The starting design is an 82-residue helical minibinder, and the prediction finds no settled way for it to sit on its target, an eL8/eL30/eS12/Gadd45 domain-containing ribosomal protein from unclassified Bacillota. Every structure and binding effect here is a computer model's estimate, not a measurement.

Target sequence: MNPASILGFAQAAGRLASGDGAVERALRQGRAVLVLIAVDAGAVTVRRFQHLCSAAGVPWIHWGRKAVLGSWLGQRPRAVLAVCDPHFARLLREAVGEGETS

Starting design: SIKKRAIRGLLRILNAYMKEFHQLVKESEPGDTEKRSQIKEVSLKGINTYEKIIAIGPSLMPPATLQRTKDQKELLTTYYNN

Co-folded model of the target and the binder:
Amino acid sequence: MNPASILGFAQAAGRLASGDGAVERALRQGRAVLVLIAVDAGAVTVRRFQHLCSAAGVPWIHWGRKAVLGSWLGQRPRAVLAVCDPHFARLLREAVGEGETS
Amino acid sequence: SIKKRAIRGLLRILNAYMKEFHQLVKESEPGDTEKRSQIKEVSLKGINTYEKIIAIGPSLMPPATLQRTKDQKELLTTYYNN
């Protein structure tokens, strides 16, 4: 399953936080399972969310571009997303690494 | 054709199960065994509906529709098995 479908399904199920404020809240509330940081996110944003994820014990991946991630969700460009369900997090990790398997 | 009409009807049924699935996941909380059971039940119904669509003929769907349907089945399978 491709990342656009995974993120769209997570959004439809209420299991996706999108944008800096929503992701920070999801991390502080213990809802975040996996954080996705866009590869073109600003350095300040990257360091902030890497710190927040470390403090919360939540893994993160550096993948995708802000404009593309936003467009998949019907939103403005998004530098950060949080997946708030282990099923969607597993699917997303598999899809991001799919090019590594035969 | 009769096969294409059958597929359209099954796609509507699958979409109804997907809507129910998303609502149940949205309503669920950690430790809610009743919601978890309901999610598993609707997931199985969706998987069975998918199998009926495939048995008729996956080539009778536009490629984008077939891919979305496969993605929906993969999602339901993940929840059914967990």

Mutations are always in the binder, and each candidate is compared with the working design, the best one so far.

## Candidate 1

Would I regret ordering T78->N with N82->F? Probably, as predicted binding gets worse. Position 78 in helix 3 stays polar, while the terminal loop gains an aromatic ring. Neither version docks reliably, so contacts cannot explain the decline.

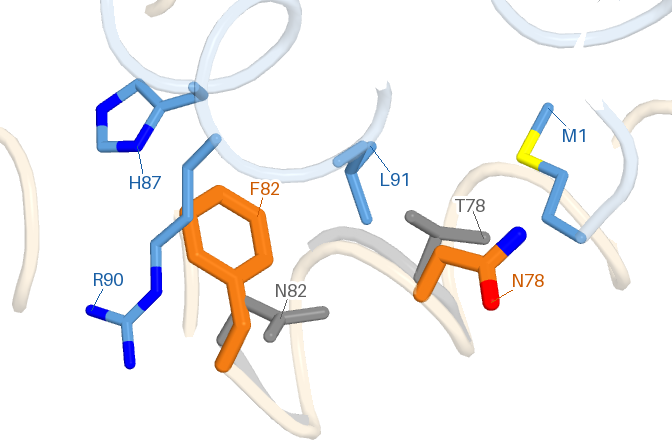
T78->N and N82->F near target H87, R90 and L91, with the old binder laid onto the new pose; old side chains are gray, new ones orange and target residues blue. The close-ups each come from a single predicted structure, whose polar contacts are dashed; the text goes by what most predictions agree on, which may be fewer bonds.

## Candidate 2

Is E74->Q bad news for binding? It is predicted to be neither good nor bad. The mutation removes a negative charge from helix 3 while keeping the side chain's length. The binder's placement stays uncertain, and the starting design is kept.

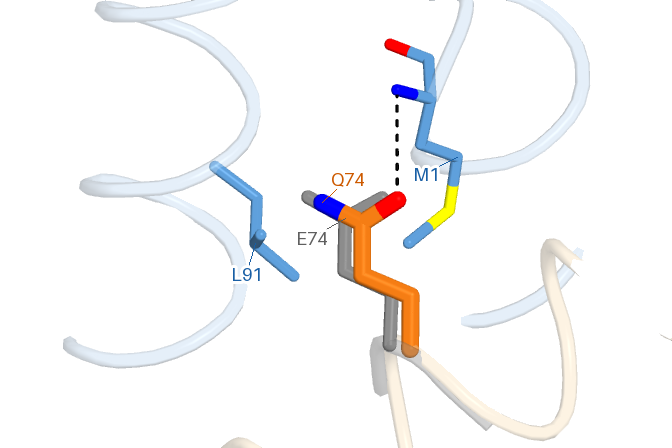
E74->Q with target M1 and L91.

## Candidate 3

Would L75->Q with Y79->F loosen the binder's grip? Yes, its modelled grip weakens. Helix 3 trades a hydrophobic leucine for an amide and loses a tyrosine hydroxyl. With no dependable pose, neither loss can be tied to a contact.

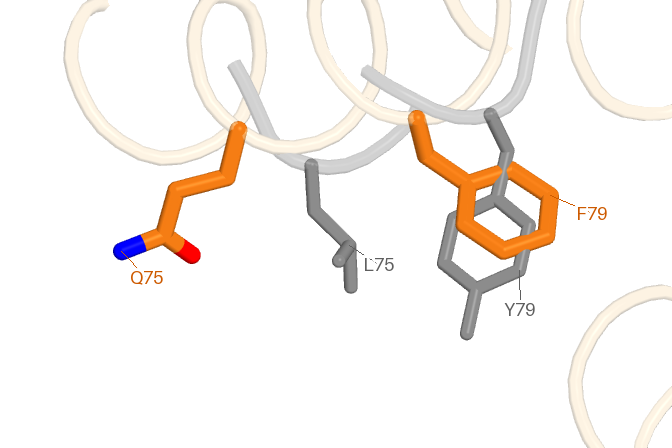
L75->Q and Y79->F, with the old binder laid onto the new pose and no target residue near enough to draw.

## Candidate 4

Is K26->L with D71->N an order I'd regret? Probably, since binding is expected to suffer. Helix 1 loses a positive charge and helix 3 a negative one. The binder still has no definite position, which leaves the cause open.

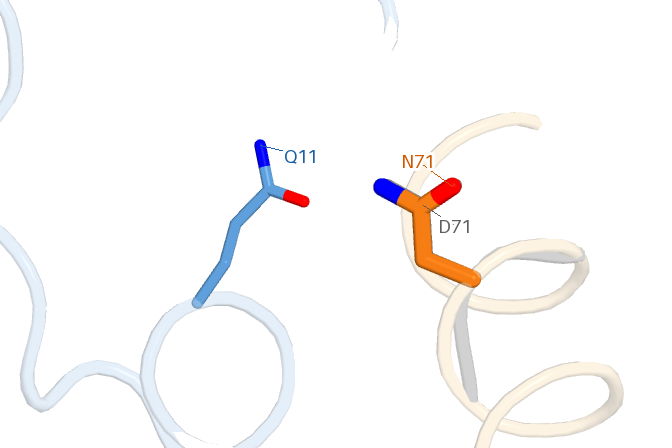
D71->N with target Q11, the old binder laid onto the new pose.

## Candidate 5

May I ask whether T78->Q with N82->Y is bad news? Yes, predicted binding declines. As in candidate 1, an amide at 78 comes with a ring at 82, and no trustworthy interface emerges to show which is at fault.

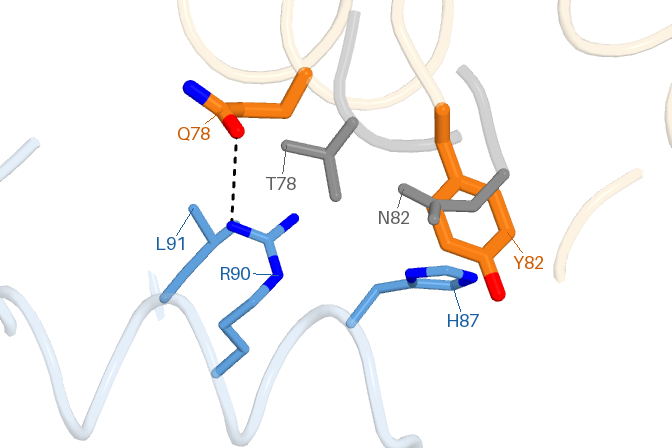
T78->Q and N82->Y with target H87, R90 and L91.

## Candidate 6

If D71->S and Y79->R were made, would the binder lose grip? Yes, the computed grip slackens. Removing an acid and replacing a ring with arginine makes helix 3 more positive, but the docking is too uncertain to blame the charge.

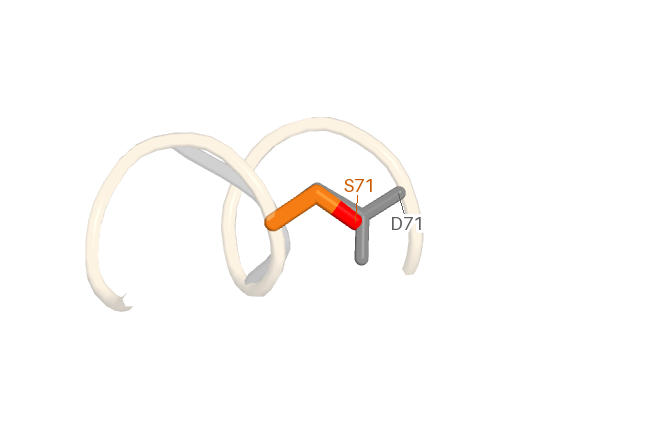
D71->S, with the old binder laid onto the new pose and no target residue in range.

## Candidate 7

Would I be sorry to have ordered L75->Y? Probably, as modelled binding worsens. This mutation comes alone, so the prediction prefers leucine here to a larger ring with a polar tip. There are no reliable contacts to say why.

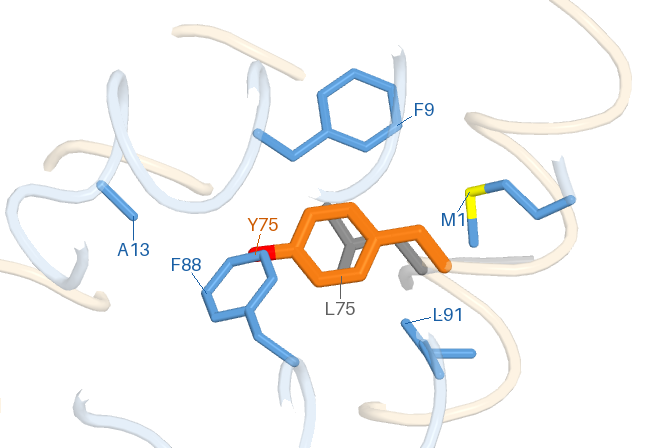
L75->Y with target M1, F9, A13, F88 and L91.

## Candidate 8

Does D71->Q with L75->F spell trouble for binding? Yes, it is predicted to weaken. The ring at 75 now lacks a hydroxyl, but helix 3 also loses an acid. The effects cannot be separated, and the pose remains unresolved.

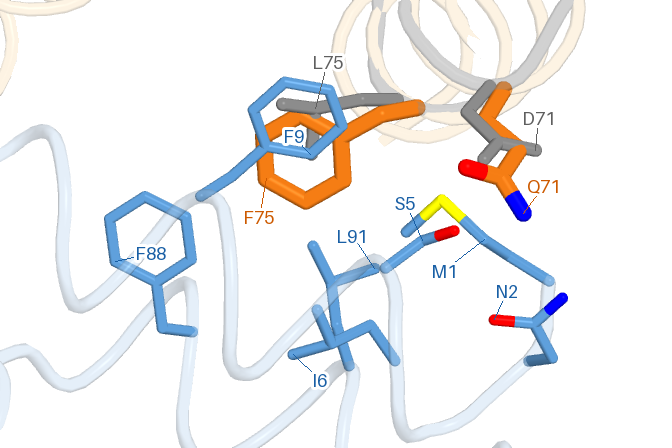
D71->Q and L75->F with target M1, S5, F9 and F88, the old binder laid onto the new pose.

## Candidate 9

Would Q72->M cost the binder its grip? No, the predicted grip tightens, and this becomes the working design. Where the glutamine in helix 3 had no dependable contact, methionine lies against target F9 in a well-defined complex. A flexible, nonpolar side chain plausibly suits that ring better than an amide does.

An interface can now be read. The binder's helix 1 meets target F9, A12, A13 and R15, while helix 3 reaches from target M1 and F9 across to H87 and F88.

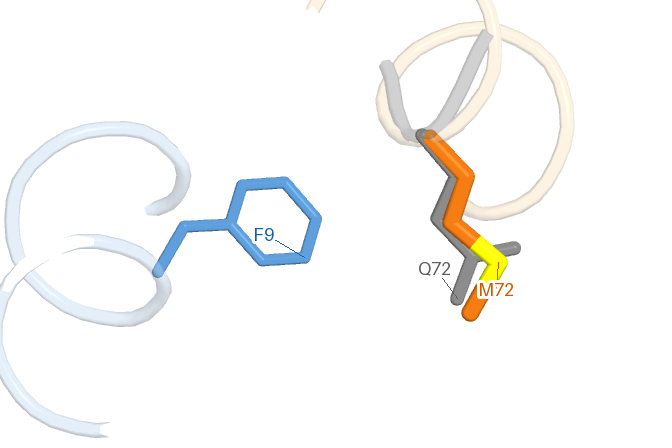
Q72->M with target F9.

## Candidate 10

Would I regret L75->I with Y79->N? Very likely, for predicted binding gets much worse and the pose dissolves. Binder L75 rests against target F9 and F88, while Y79 lies against H87 and F88 and hydrogen-bonds to D85. Isoleucine branches closer to the backbone, and asparagine is probably too short to replace the ring. Either could upset this aromatic patch.

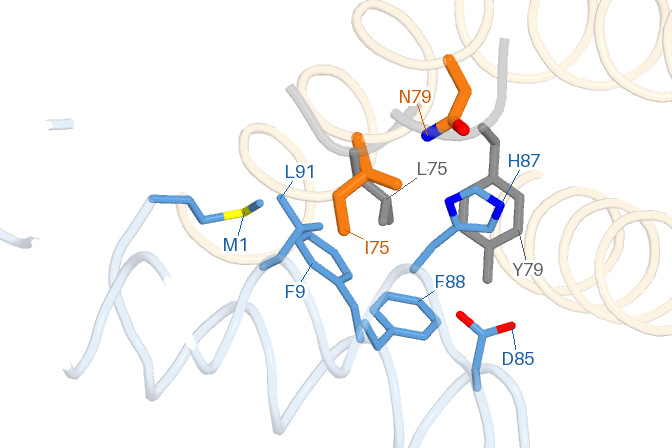
L75->I and Y79->N with target F9, D85, H87 and F88.

## Candidate 11

Is V25->R with L75->Y unwelcome news? Yes, modelled binding falls sharply, with no stable placement left. Binder V25 in helix 1 touches target A13 and R15, with a backbone hydrogen bond to the latter. An arginine there may repel R15, and tyrosine may crowd the spot L75 fills by target F9 and F88. Since tyrosine already hurt in candidate 7, arginine's share is unknown.

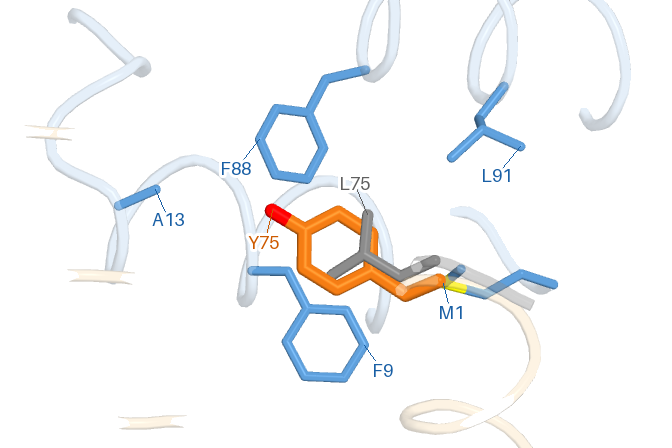
L75->Y with target F9, A13 and F88.

## Candidate 12

Would the E74->D variant lose grip? Yes, its predicted hold weakens and its docking becomes uncertain. Binder E74 lies along target M1 and hydrogen-bonds to its backbone. Aspartate keeps the charge but is one carbon shorter, which suggests that reach matters. That would fit the harmlessness of the equally long glutamine in candidate 2, although that design had no settled pose.

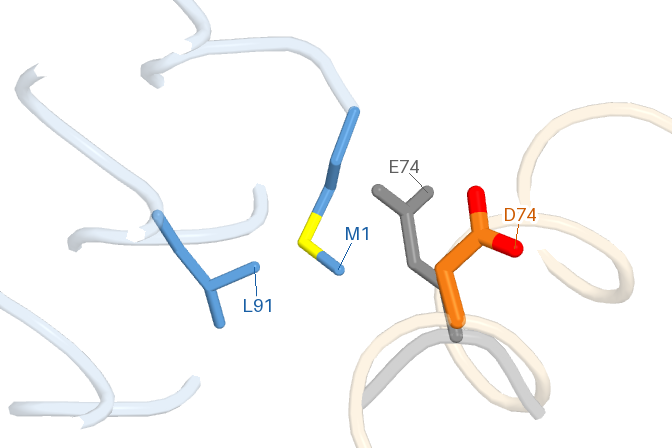
E74->D with target M1 and L91.

## Candidate 13

Is S28->W with E74->F a purchase I'd regret? Very likely, as computed binding drops steeply and the pose is lost. Binder S28, in the loop after helix 1, hydrogen-bonds to target R15 through both backbone and side chain. Tryptophan removes its hydroxyl and adds bulk, while phenylalanine cannot make E74's hydrogen bond to target M1. Either lost polar link may be responsible.

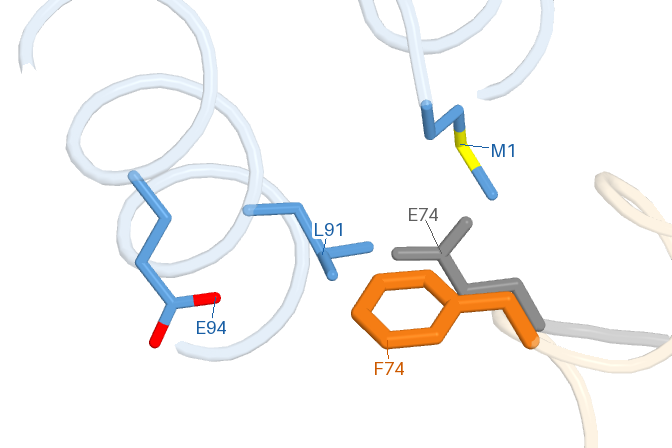
E74->F with target M1, L91 and E94.

## Candidate 14

May I ask whether H22->F with M72->V is bad news? No, it is very good news: predicted binding improves greatly, and both mutations enter the working design. F22 in helix 1 meets target F9, A12 and A13, just as histidine did, and V72 keeps methionine's contact with F9. With the partners unchanged, the gain may come from a more hydrophobic ring covering a nonpolar surface, though the pairing prevents crediting F22 alone.

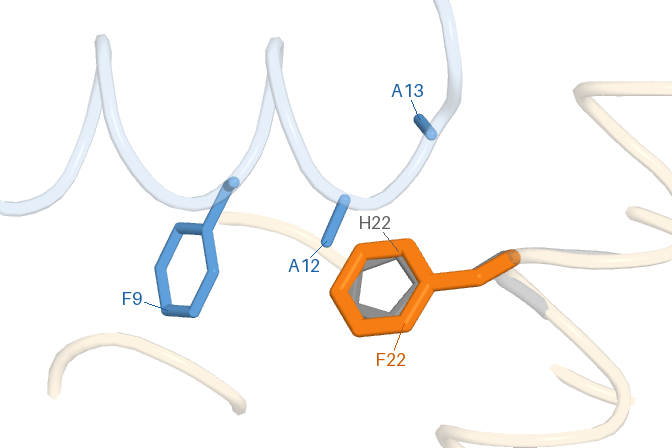
H22->F with target F9, A12 and A13.

## Candidate 15

Would V72->M with T78->V weaken the grip? No, the modelled grip tightens, and the working design takes both mutations. Position 72 stays against target F9. Binder T78 touched target H87 and L91, whereas V78 touches only H87, and binder N82 now meets H87 too. Swapping threonine's hydroxyl for a methyl may suit this ring, or methionine may cover F9 better. The contacts do not decide between them.

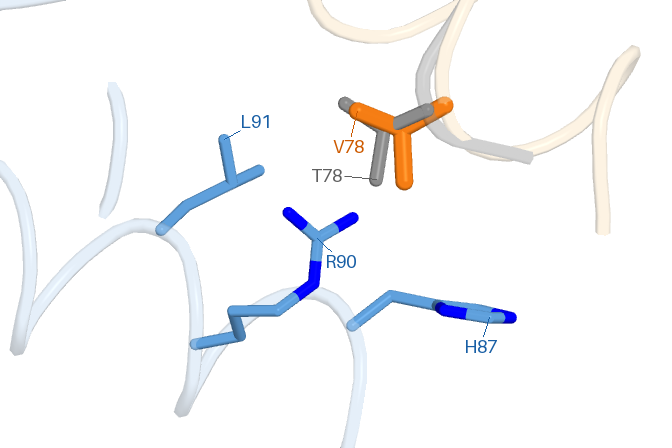
T78->V with target H87, R90 and L91.

## Candidate 16

Would I regret ordering F22->W with E74->K? Very likely, since predicted binding is far worse and the binder no longer settles. Tryptophan may be too large for F22's place against target F9, A12 and A13. Lysine reverses the charge at 74 and cannot accept a hydrogen bond from the backbone of target M1. Either could account for the fall.

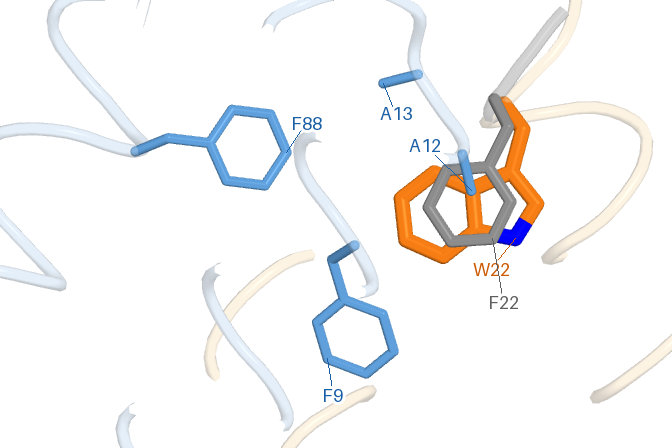
F22->W with target F9, A12, A13 and F88.

## Candidate 17

Is D71->N with L75->R bad news for binding? Yes, the prediction is much poorer, and the pose is no longer credible. Binder D71 touches target M1, S5 and F9 and hydrogen-bonds to S5. Asparagine keeps its shape but removes its charge. Arginine puts a charge where L75 meets target F9 and F88, which seems the harsher change, though neither is isolated.

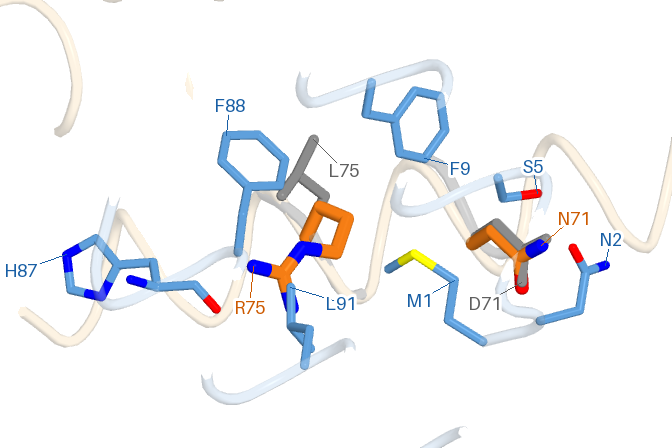
D71->N and L75->R with target M1, S5, F9 and F88, the variant laid onto the earlier design's pose.

## Candidate 18

If F22->H and M72->A were made, would the binder lose grip? Yes, its predicted grip loosens drastically and its placement becomes unclear. Both original side chains touch target F9, and the mutations make one more polar and the other much shorter. Histidine allowed a defined pose alongside M72 in candidate 9, so alanine's short reach probably contributes.

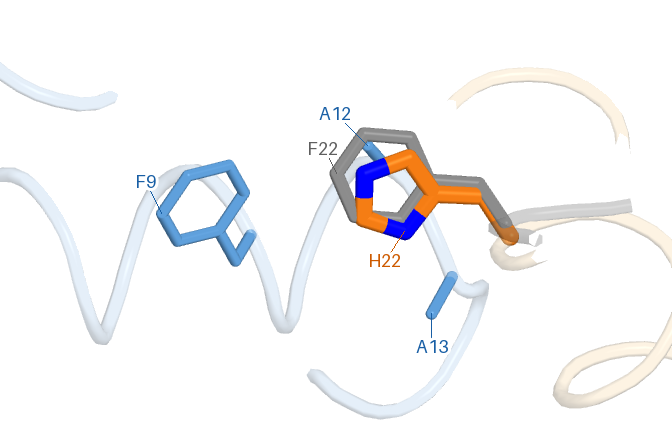
F22->H with target F9, A12 and A13.

## What the predictions favor

The best design is candidate 15, which carries H22->F, Q72->M and T78->V. It has a well-defined modelled interface and is predicted to bind far better than the starting design.

Final sequence: SIKKRAIRGLLRILNAYMKEFFQLVKESEPGDTEKRSQIKEVSLKGINTYEKIIAIGPSLMPPATLQRTKDMKELLTVYYNN

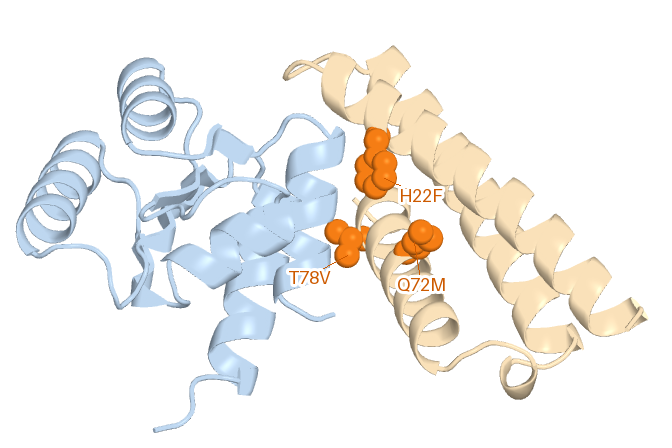
The whole final complex, with the target pale blue, the binder pale orange and side chains that differ from the start as orange spheres.

The predictions favor nonpolar cover around target F9. That means phenylalanine at binder position 22, also spanning target A12 and A13, methionine at 72 (valine works too), and leucine at 75, bridging to target F88. The clearest single lesson is that a hydrophobic side chain at 72 does better than glutamine. Nearby, binder V78, Y79 and N82 gather around target H87, with the ring of Y79 also meeting F88.

Polar links border this patch. The favored design keeps binder D71 bonded to target S5, the long E74 to the backbone of M1, and Y79 to D85. Binder V25 and S28 hold target R15 through their backbones, while K26 rests against target A13 and G14.

The predictions most directly discourage shortening E74 to aspartate or enlarging L75 to tyrosine. Evidence from paired mutations, which is less certain, also counts against other replacements of L75, any change to D71 or Y79, tryptophan at 22 or 28, arginine at 25, alanine at 72, lysine or a ring at 74, and an amide at 78 combined with a ring at 82.